# Reshaping a nanobody against toxin Y4kP

The surface this nanobody covers on the bacterial toxin Y4kP spans a short strand and two helical stretches, mixing hydrophobic side chains with charged ones.

Target: MKIVWSRKALGDLSAIRAYIARDNPAAARRMVLHLVETLETTLPGAPHIGRPGRIFGTREFVVTGTPYLVPYRVQNETIHLLRLYHGARRWPDAL

Starting nanobody: EVQLVESGGGVVQPGGSLRLSCVASRITISDLLVAWYRQTPGNQRDWLATIGTSGNTVYADSVKGRFTVSRDNAKNTVYLQMNSLRPEDTALYYCRDFIYDYWGQGTLVTVSS

Modelled complex:
Amino acid sequence: MKIVWSRKALGDLSAIRAYIARDNPAAARRMVLHLVETLETTLPGAPHIGRPGRIFGTREFVVTGTPYLVPYRVQNETIHLLRLYHGARRWPDAL
Amino acid sequence: EVQLVESGGGVVQPGGSLRLSCVASRITISDLLVAWYRQTPGNQRDWLATIGTSGNTVYADSVKGRFTVSRDNAKNTVYLQMNSLRPEDTALYYCRDFIYDYWGQGTLVTVSS
């Protein structure tokens, strides 16, 4: 099953990297690589592994070993990554 | 340091085709999350397509069906194949990686009769 990174999800990934890199560029690279590898290796094989999301029609996956939660949608055998949120942060009511 | 270098830009007629290359140095391209962007003067860079580390691809609606992203790991290169080119595709084209947040310097595509 294919993964699609939405524009907002790509923006979130860049923001995560930038935030961590302020203090530790190497840690930022490791976190981004971990997020990407985990999502692209886990979700295609288990697209329903995330819990039902707060927005109808979405699911939410917590990336192991990180505080990051990934809302996503499965549609037409494609996994659409919608956002990457820090689990302790407030989210908007719509993605 | 990681560098991305675009090449393959040029002048082509409407309806023509062109293949752009994005060559990575000092990192394996298959470990990267790479996207293609384009920019016209006075405008922000527009996202066109992304290729994931597993090789899965996604496209902006404006180019779906005409543009194809591929990767050749032996050459450490990501390609953008552009078909059915239109004058509005004239732009400076960039590749970007999201792991190191590096941009290439761009390659110019001009679609003109």

Every structure and outcome here comes from computation, not measurement. Each trial swaps binder residues in the parent, the best design so far. Numbering runs sequentially along each chain, not by an antibody scheme.

## Trial 1: Glu31 and Leu99

Glutamate goes in place of Asp31, which has no steady contact, and leucine in place of Ile99, which rests on target Leu33 and Val36. Introducing both lowers predicted affinity. No reliable pose emerges to explain why.

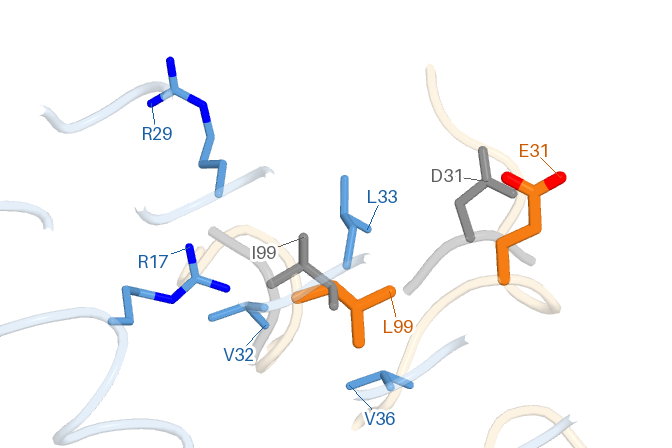
Glu31 and Leu99 (orange, old side chains gray) with target Arg29, Leu33 and Val36 (blue). Here and below, any dashes link polar atoms that lie close in one sampled model; the text follows the consensus of the predictions, so the two can differ.

## Trial 2: Glu56

Glutamate goes in place of Asn56, which touches target Lys2 and hydrogen-bonds to the Ile3 backbone. Predicted affinity declines from the parent. The pose is uncertain, but glutamate's side chain cannot donate a hydrogen bond, which may matter beside a strand.

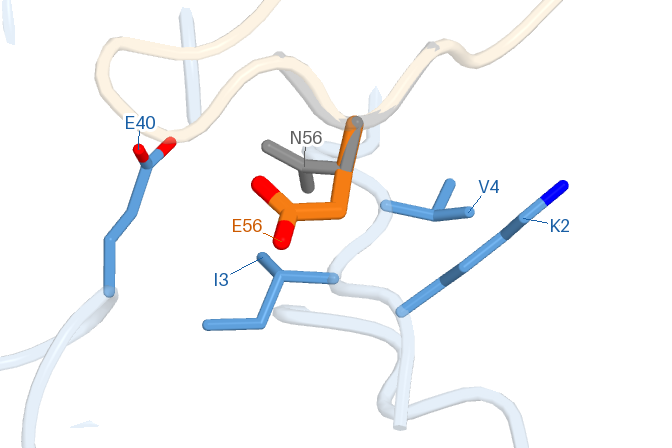
Glu56, laid onto the parent's pose, with target Lys2, Ile3 and Glu40.

## Trial 3: Tyr56 and Tyr101

Tyrosine goes in place of both Asn56, bonded to target Ile3, and Asp101, lying against target Arg17. This binder is predicted to bind far more loosely. Its placement is unresolved, and either ring could be responsible.

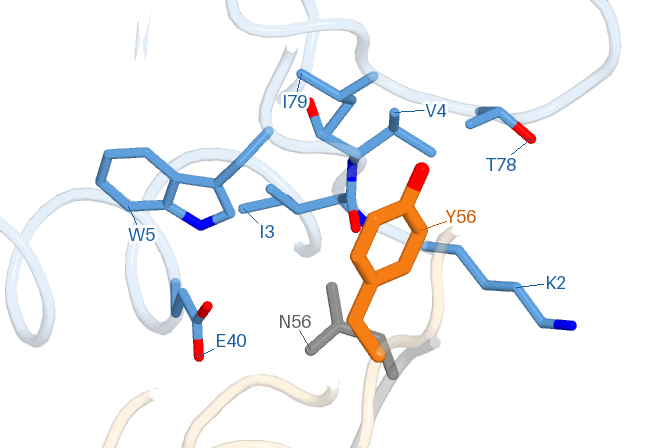
Tyr56, overlaid on the parent's pose, with target Lys2, Ile3 and Glu40.

## Trial 4: Ser31

Serine goes in place of Asp31, which lacks a steady partner. With this swap, modelled binding is about as before, and the parent stays. Ser31 only grazes target Leu33, suggesting a peripheral position.

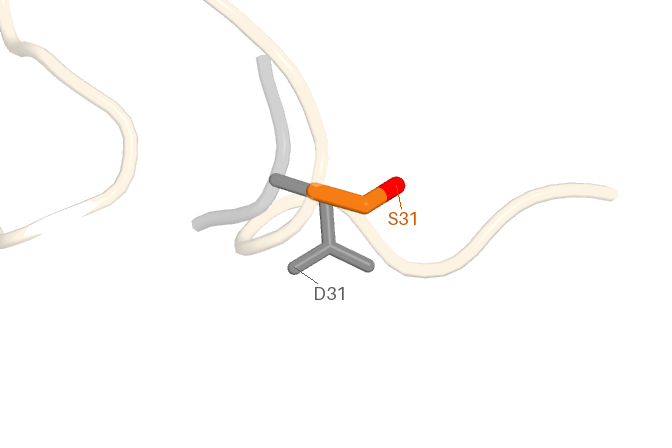
Serine in place of Asp31, with no target residue close enough to draw.

## Trial 5: Asn58

Asparagine goes in place of Val58, a CDR2 residue resting on target Val4. The predicted verdict is favorable, and the swap carries forward. Asn58 keeps that contact and hydrogen-bonds to the target's Trp5 backbone, although binder Thr53 loses its backbone bond to target Glu40. An amide probably suits the strand's exposed backbone, which valine's side chain cannot bond to.

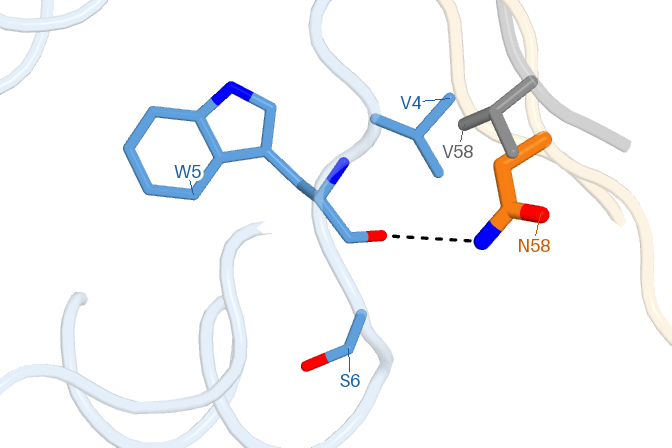
Asn58 with target Val4, Trp5 and Ser6.

## Trial 6: Met33 and Ser102

Methionine goes in place of binder Leu33, which contacts target Trp5 and Leu10, and serine in place of Tyr102, which brushes target Arg29. Introducing the pair raises predicted affinity, making a new parent.

Met33 reaches target Trp5, Leu13 and Val36, while Ser102 has no steady contact. Framework Asp46 gains a salt bridge to target Arg7 and binder Thr53 regains its bond, though some packing is lost elsewhere. Flexible methionine may fit this hydrophobic patch better, but neither swap is tested alone.

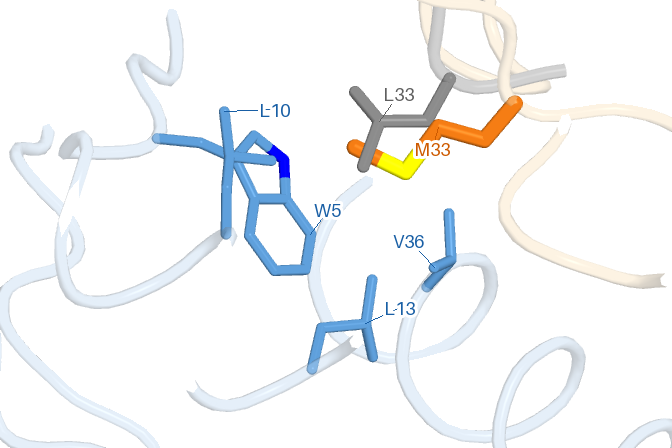
Met33 with target Trp5, Leu10, Leu13 and Val36.

## Trial 7: Trp33 and Leu98

Tryptophan goes in place of Met33 on that patch, and leucine in place of Phe98, which sits on target Leu10 and Leu13. Computed affinity falls far below the parent's. There is no dependable pose; tryptophan may be too bulky, but its effect is not isolated.

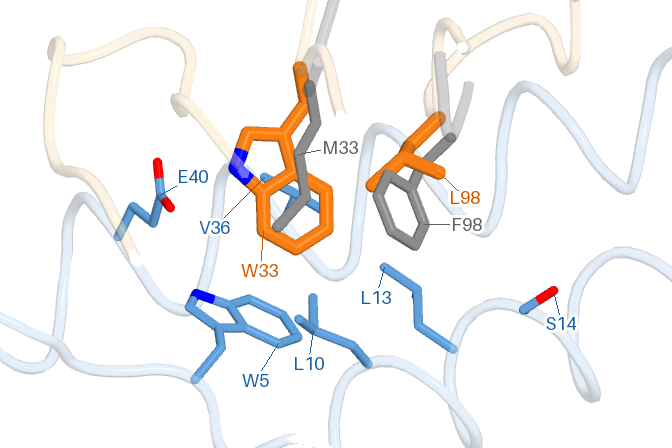
Trp33 and Leu98 with target Trp5, Leu10, Leu13 and Val36.

## Trial 8: Gly54

Glycine goes in place of Ser54, which holds target Glu40 through backbone and side-chain hydrogen bonds. This binder is expected to bind far more loosely. Only the backbone bond survives at this position, and the salt bridge to target Arg7 disappears. Binder Thr53 gains a bond to target Glu40, apparently too little to replace serine's hydroxyl.

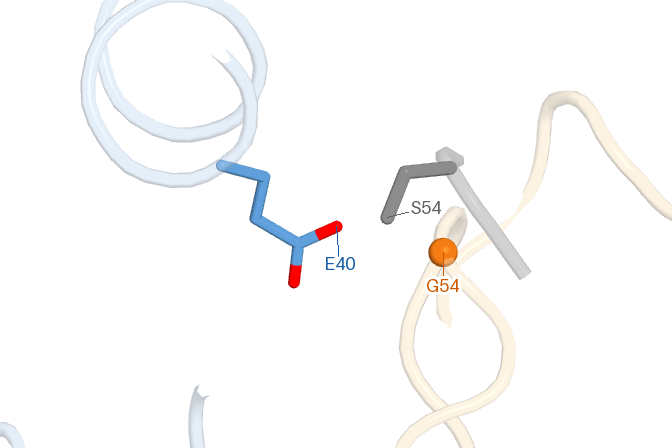
Gly54 with target Glu40.

## Trial 9: Ala54 and Asp58

Alanine goes in place of Ser54, partner of target Glu40, and aspartate in place of Asn58, bonded to target Trp5. Once both are in, modelled binding is much looser. The pose is unreliable, but each swap removes a hydrogen-bond donor, a plausible cost.

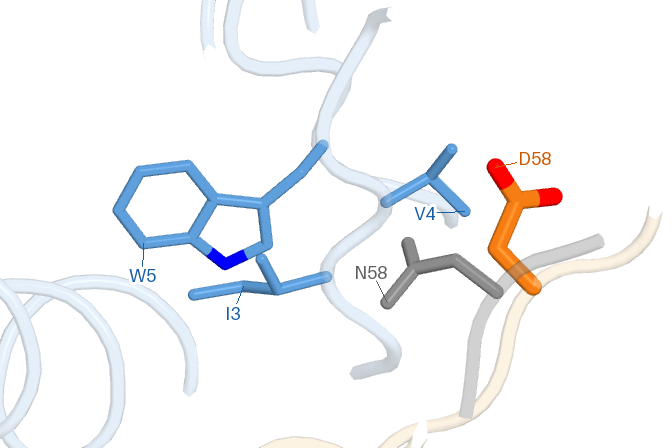
Asp58 with target Ile3, Val4 and Trp5.

## Trial 10: Val56, Trp58 and Phe96

Valine goes in place of Asn56, tryptophan in place of Asn58 and phenylalanine in place of Arg96. The originals hydrogen-bond to target Ile3, Trp5 and Ser14, respectively. The predicted verdict is strongly unfavorable. No clear pose forms, perhaps because three polar contacts give way to hydrophobic groups.

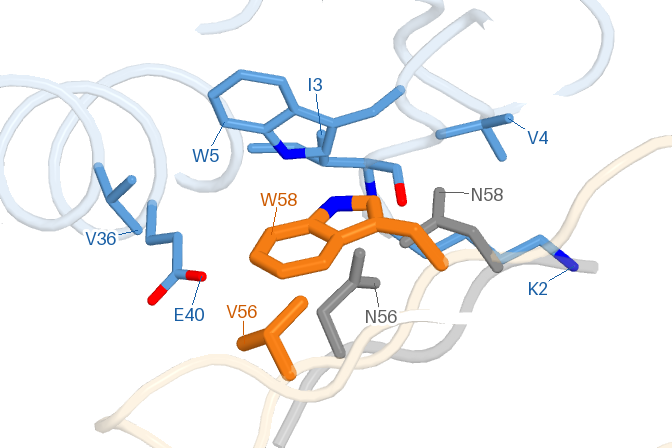
Val56 and Trp58 with target Ile3, Val4 and Trp5.

## Trial 11: Thr54 and Leu98

Threonine goes in place of Ser54, on target Glu40, and leucine in place of Phe98, on target Leu10 and Leu13. Introducing them sharply reduces predicted affinity. Thr54 keeps the side-chain bond but loses the backbone one, and Leu98 merely skims the target. Threonine's extra methyl may disturb the loop, though either swap could contribute.

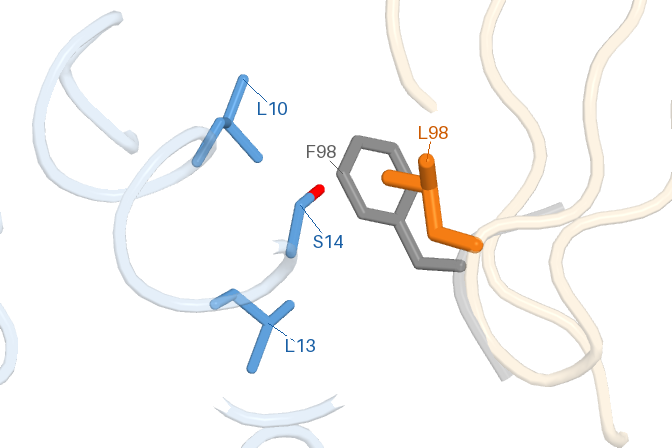
Leu98 with target Leu10, Leu13 and Ser14.

## Trial 12: Gln31, Phe53 and Val56

Glutamine goes in place of Asp31, phenylalanine in place of Thr53 and valine in place of Asn56. On the target, the first original grazes Leu33, the second contacts Val36 and Glu40, and the third bonds to Ile3. Predicted affinity declines from the parent.

Gln31 has no steady partner, Phe53 leans on target Val36 and Glu40, and Val56 on target Lys2. This packing probably fails to repay the lost hydrogen bonds and salt bridge.

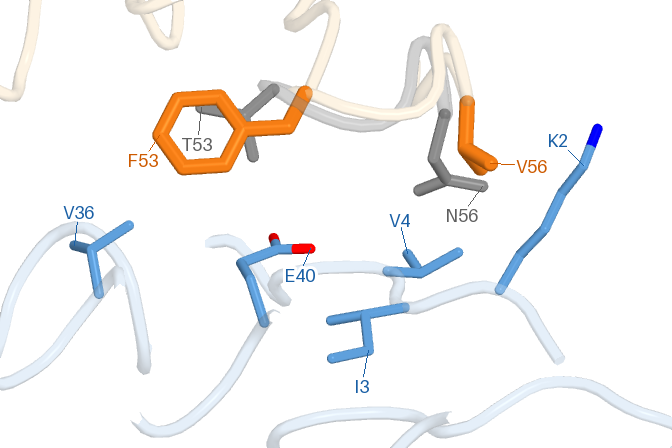
Phe53 and Val56 with target Lys2, Val36 and Glu40, the parent laid onto the new pose.

## Trial 13: Leu31 and Ala57

Leucine goes in place of Asp31, which grazes target Leu33, and alanine in place of Thr57, which brushes target Lys2 and Ile3. This binder is predicted to bind much more loosely. Neither new residue makes much contact, so local interactions explain little. Lost contacts with target Arg7 and Val36 suggest an indirect shift.

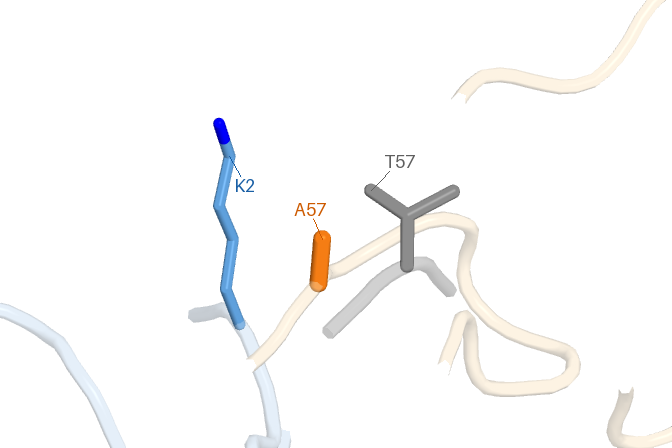
Ala57 with target Lys2.

## Trial 14: Leu52, Val99 and Trp100

Leucine goes in place of Gly52, valine in place of Ile99 and tryptophan in place of Tyr100. Gly52 scarcely reaches target Glu40; the other two contact target Arg17 and Arg29, with Ile99 also covering target Val32 and Leu33. Once all three are in, modelled binding is far tighter, giving a new parent.

Leu52 settles on target Trp5 and Val36, and binder Asn56 gains a hydrogen bond to target Glu40. Val99 and Trp100 stay against target Arg29. Leucine plausibly fills hydrophobic space that glycine leaves empty, but the gain belongs to the trio.

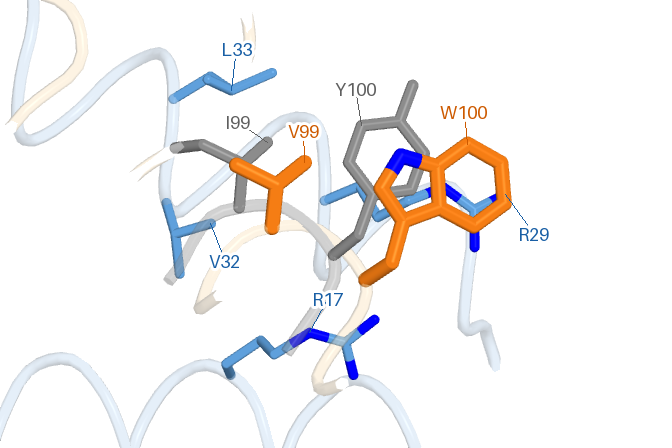
Val99 and Trp100 with target Arg17, Arg29, Val32 and Leu33.

## Trial 15: Ile33 and Leu98

Isoleucine goes in place of Met33, now on target Val32 and Val36, and leucine in place of Phe98, whose backbone bonds to target Arg17. The predicted verdict is favorable, and both carry forward.

Ile33 touches only lightly, while Leu98 keeps the bond and nestles against target Leu13 and Ser14. Binder Thr50 regains contact with target Leu10. Leu98 also appears in two much poorer variants, so its value probably depends on its neighbors, or its earlier partners cause those losses.

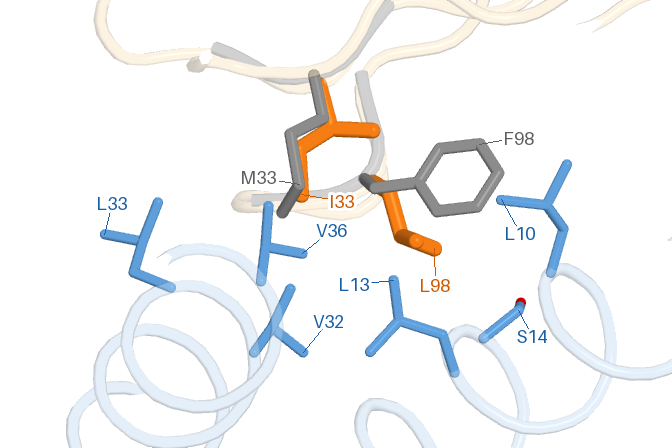
Ile33 and Leu98 with target Leu13, Ser14, Val32 and Val36.

## Trial 16: Lys50

Lysine goes in place of Thr50, which lies against target Leu10. Introducing it greatly decreases predicted affinity. The pose is uncertain, but a long, charged side chain likely fits badly against leucine.

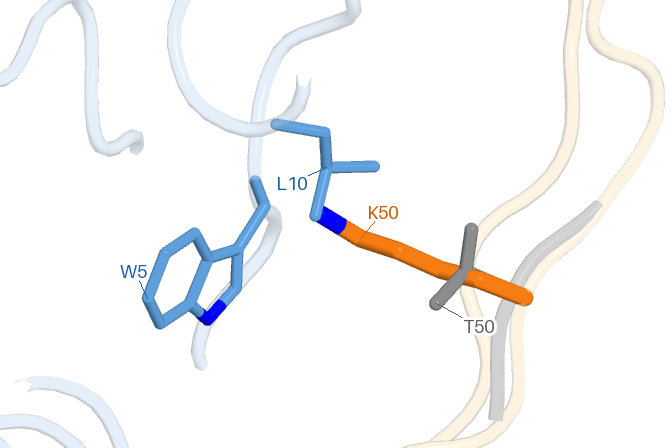
Lys50, laid onto the parent's pose, with target Trp5 and Leu10.

## Trial 17: Leu53, Asp58 and Gln101

Leucine goes in place of Thr53, aspartate in place of Asn58 and glutamine in place of Asp101. On the target, the first original skims Leu33 and Val36, the second bonds to Trp5, and the third contacts Arg17. Computed affinity drops far below the parent's. No trustworthy pose results; Asp58 is again a suspect, though never tested alone.

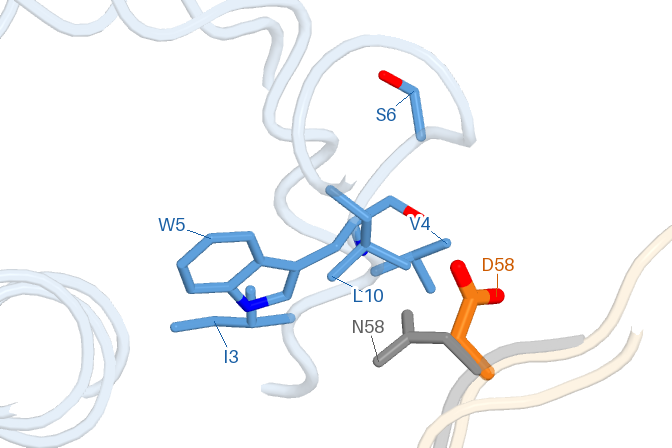
Asp58, overlaid on the parent's pose, with target Val4, Trp5 and Ser6.

## What Y4kP wants from a binder

The best design comes from trial 15 and is predicted to bind far better than the start. It carries Ile33, Leu52, Asn58, Leu98, Val99, Trp100 and Ser102.

Final sequence: EVQLVESGGGVVQPGGSLRLSCVASRITISDLIVAWYRQTPGNQRDWLATILTSGNTNYADSVKGRFTVSRDNAKNTVYLQMNSLRPEDTALYYCRDLVWDSWGQGTLVTVSS

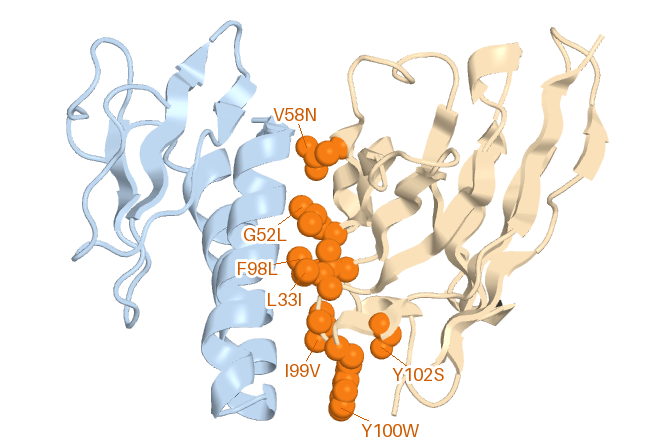
The final complex, target pale blue and binder pale orange, with changed side chains as orange spheres.

The predictions favor compact hydrogen-bonding side chains in CDR2: asparagines at 56 and 58 for the target's Ile3 and Trp5 backbone, and serine at 54 for target Glu40. Beside these, they favor hydrophobic packing, with Leu52 on target Trp5 and Val36, Leu98 on target Leu13, Val99 on target Leu33, and Trp47 and Thr50 on target Leu10. Binder Asp46, Arg96, Trp100 and Asp101 complete the confidently modelled interface, meeting target Arg7, Ser14, Arg29 and Arg17, respectively.

Single swaps argue against lysine at binder position 50, glycine at 54 and glutamate at 56. Combined swaps argue, less firmly, against tryptophan at 33, aspartate at 58, and trading either asparagine for a hydrophobic side chain.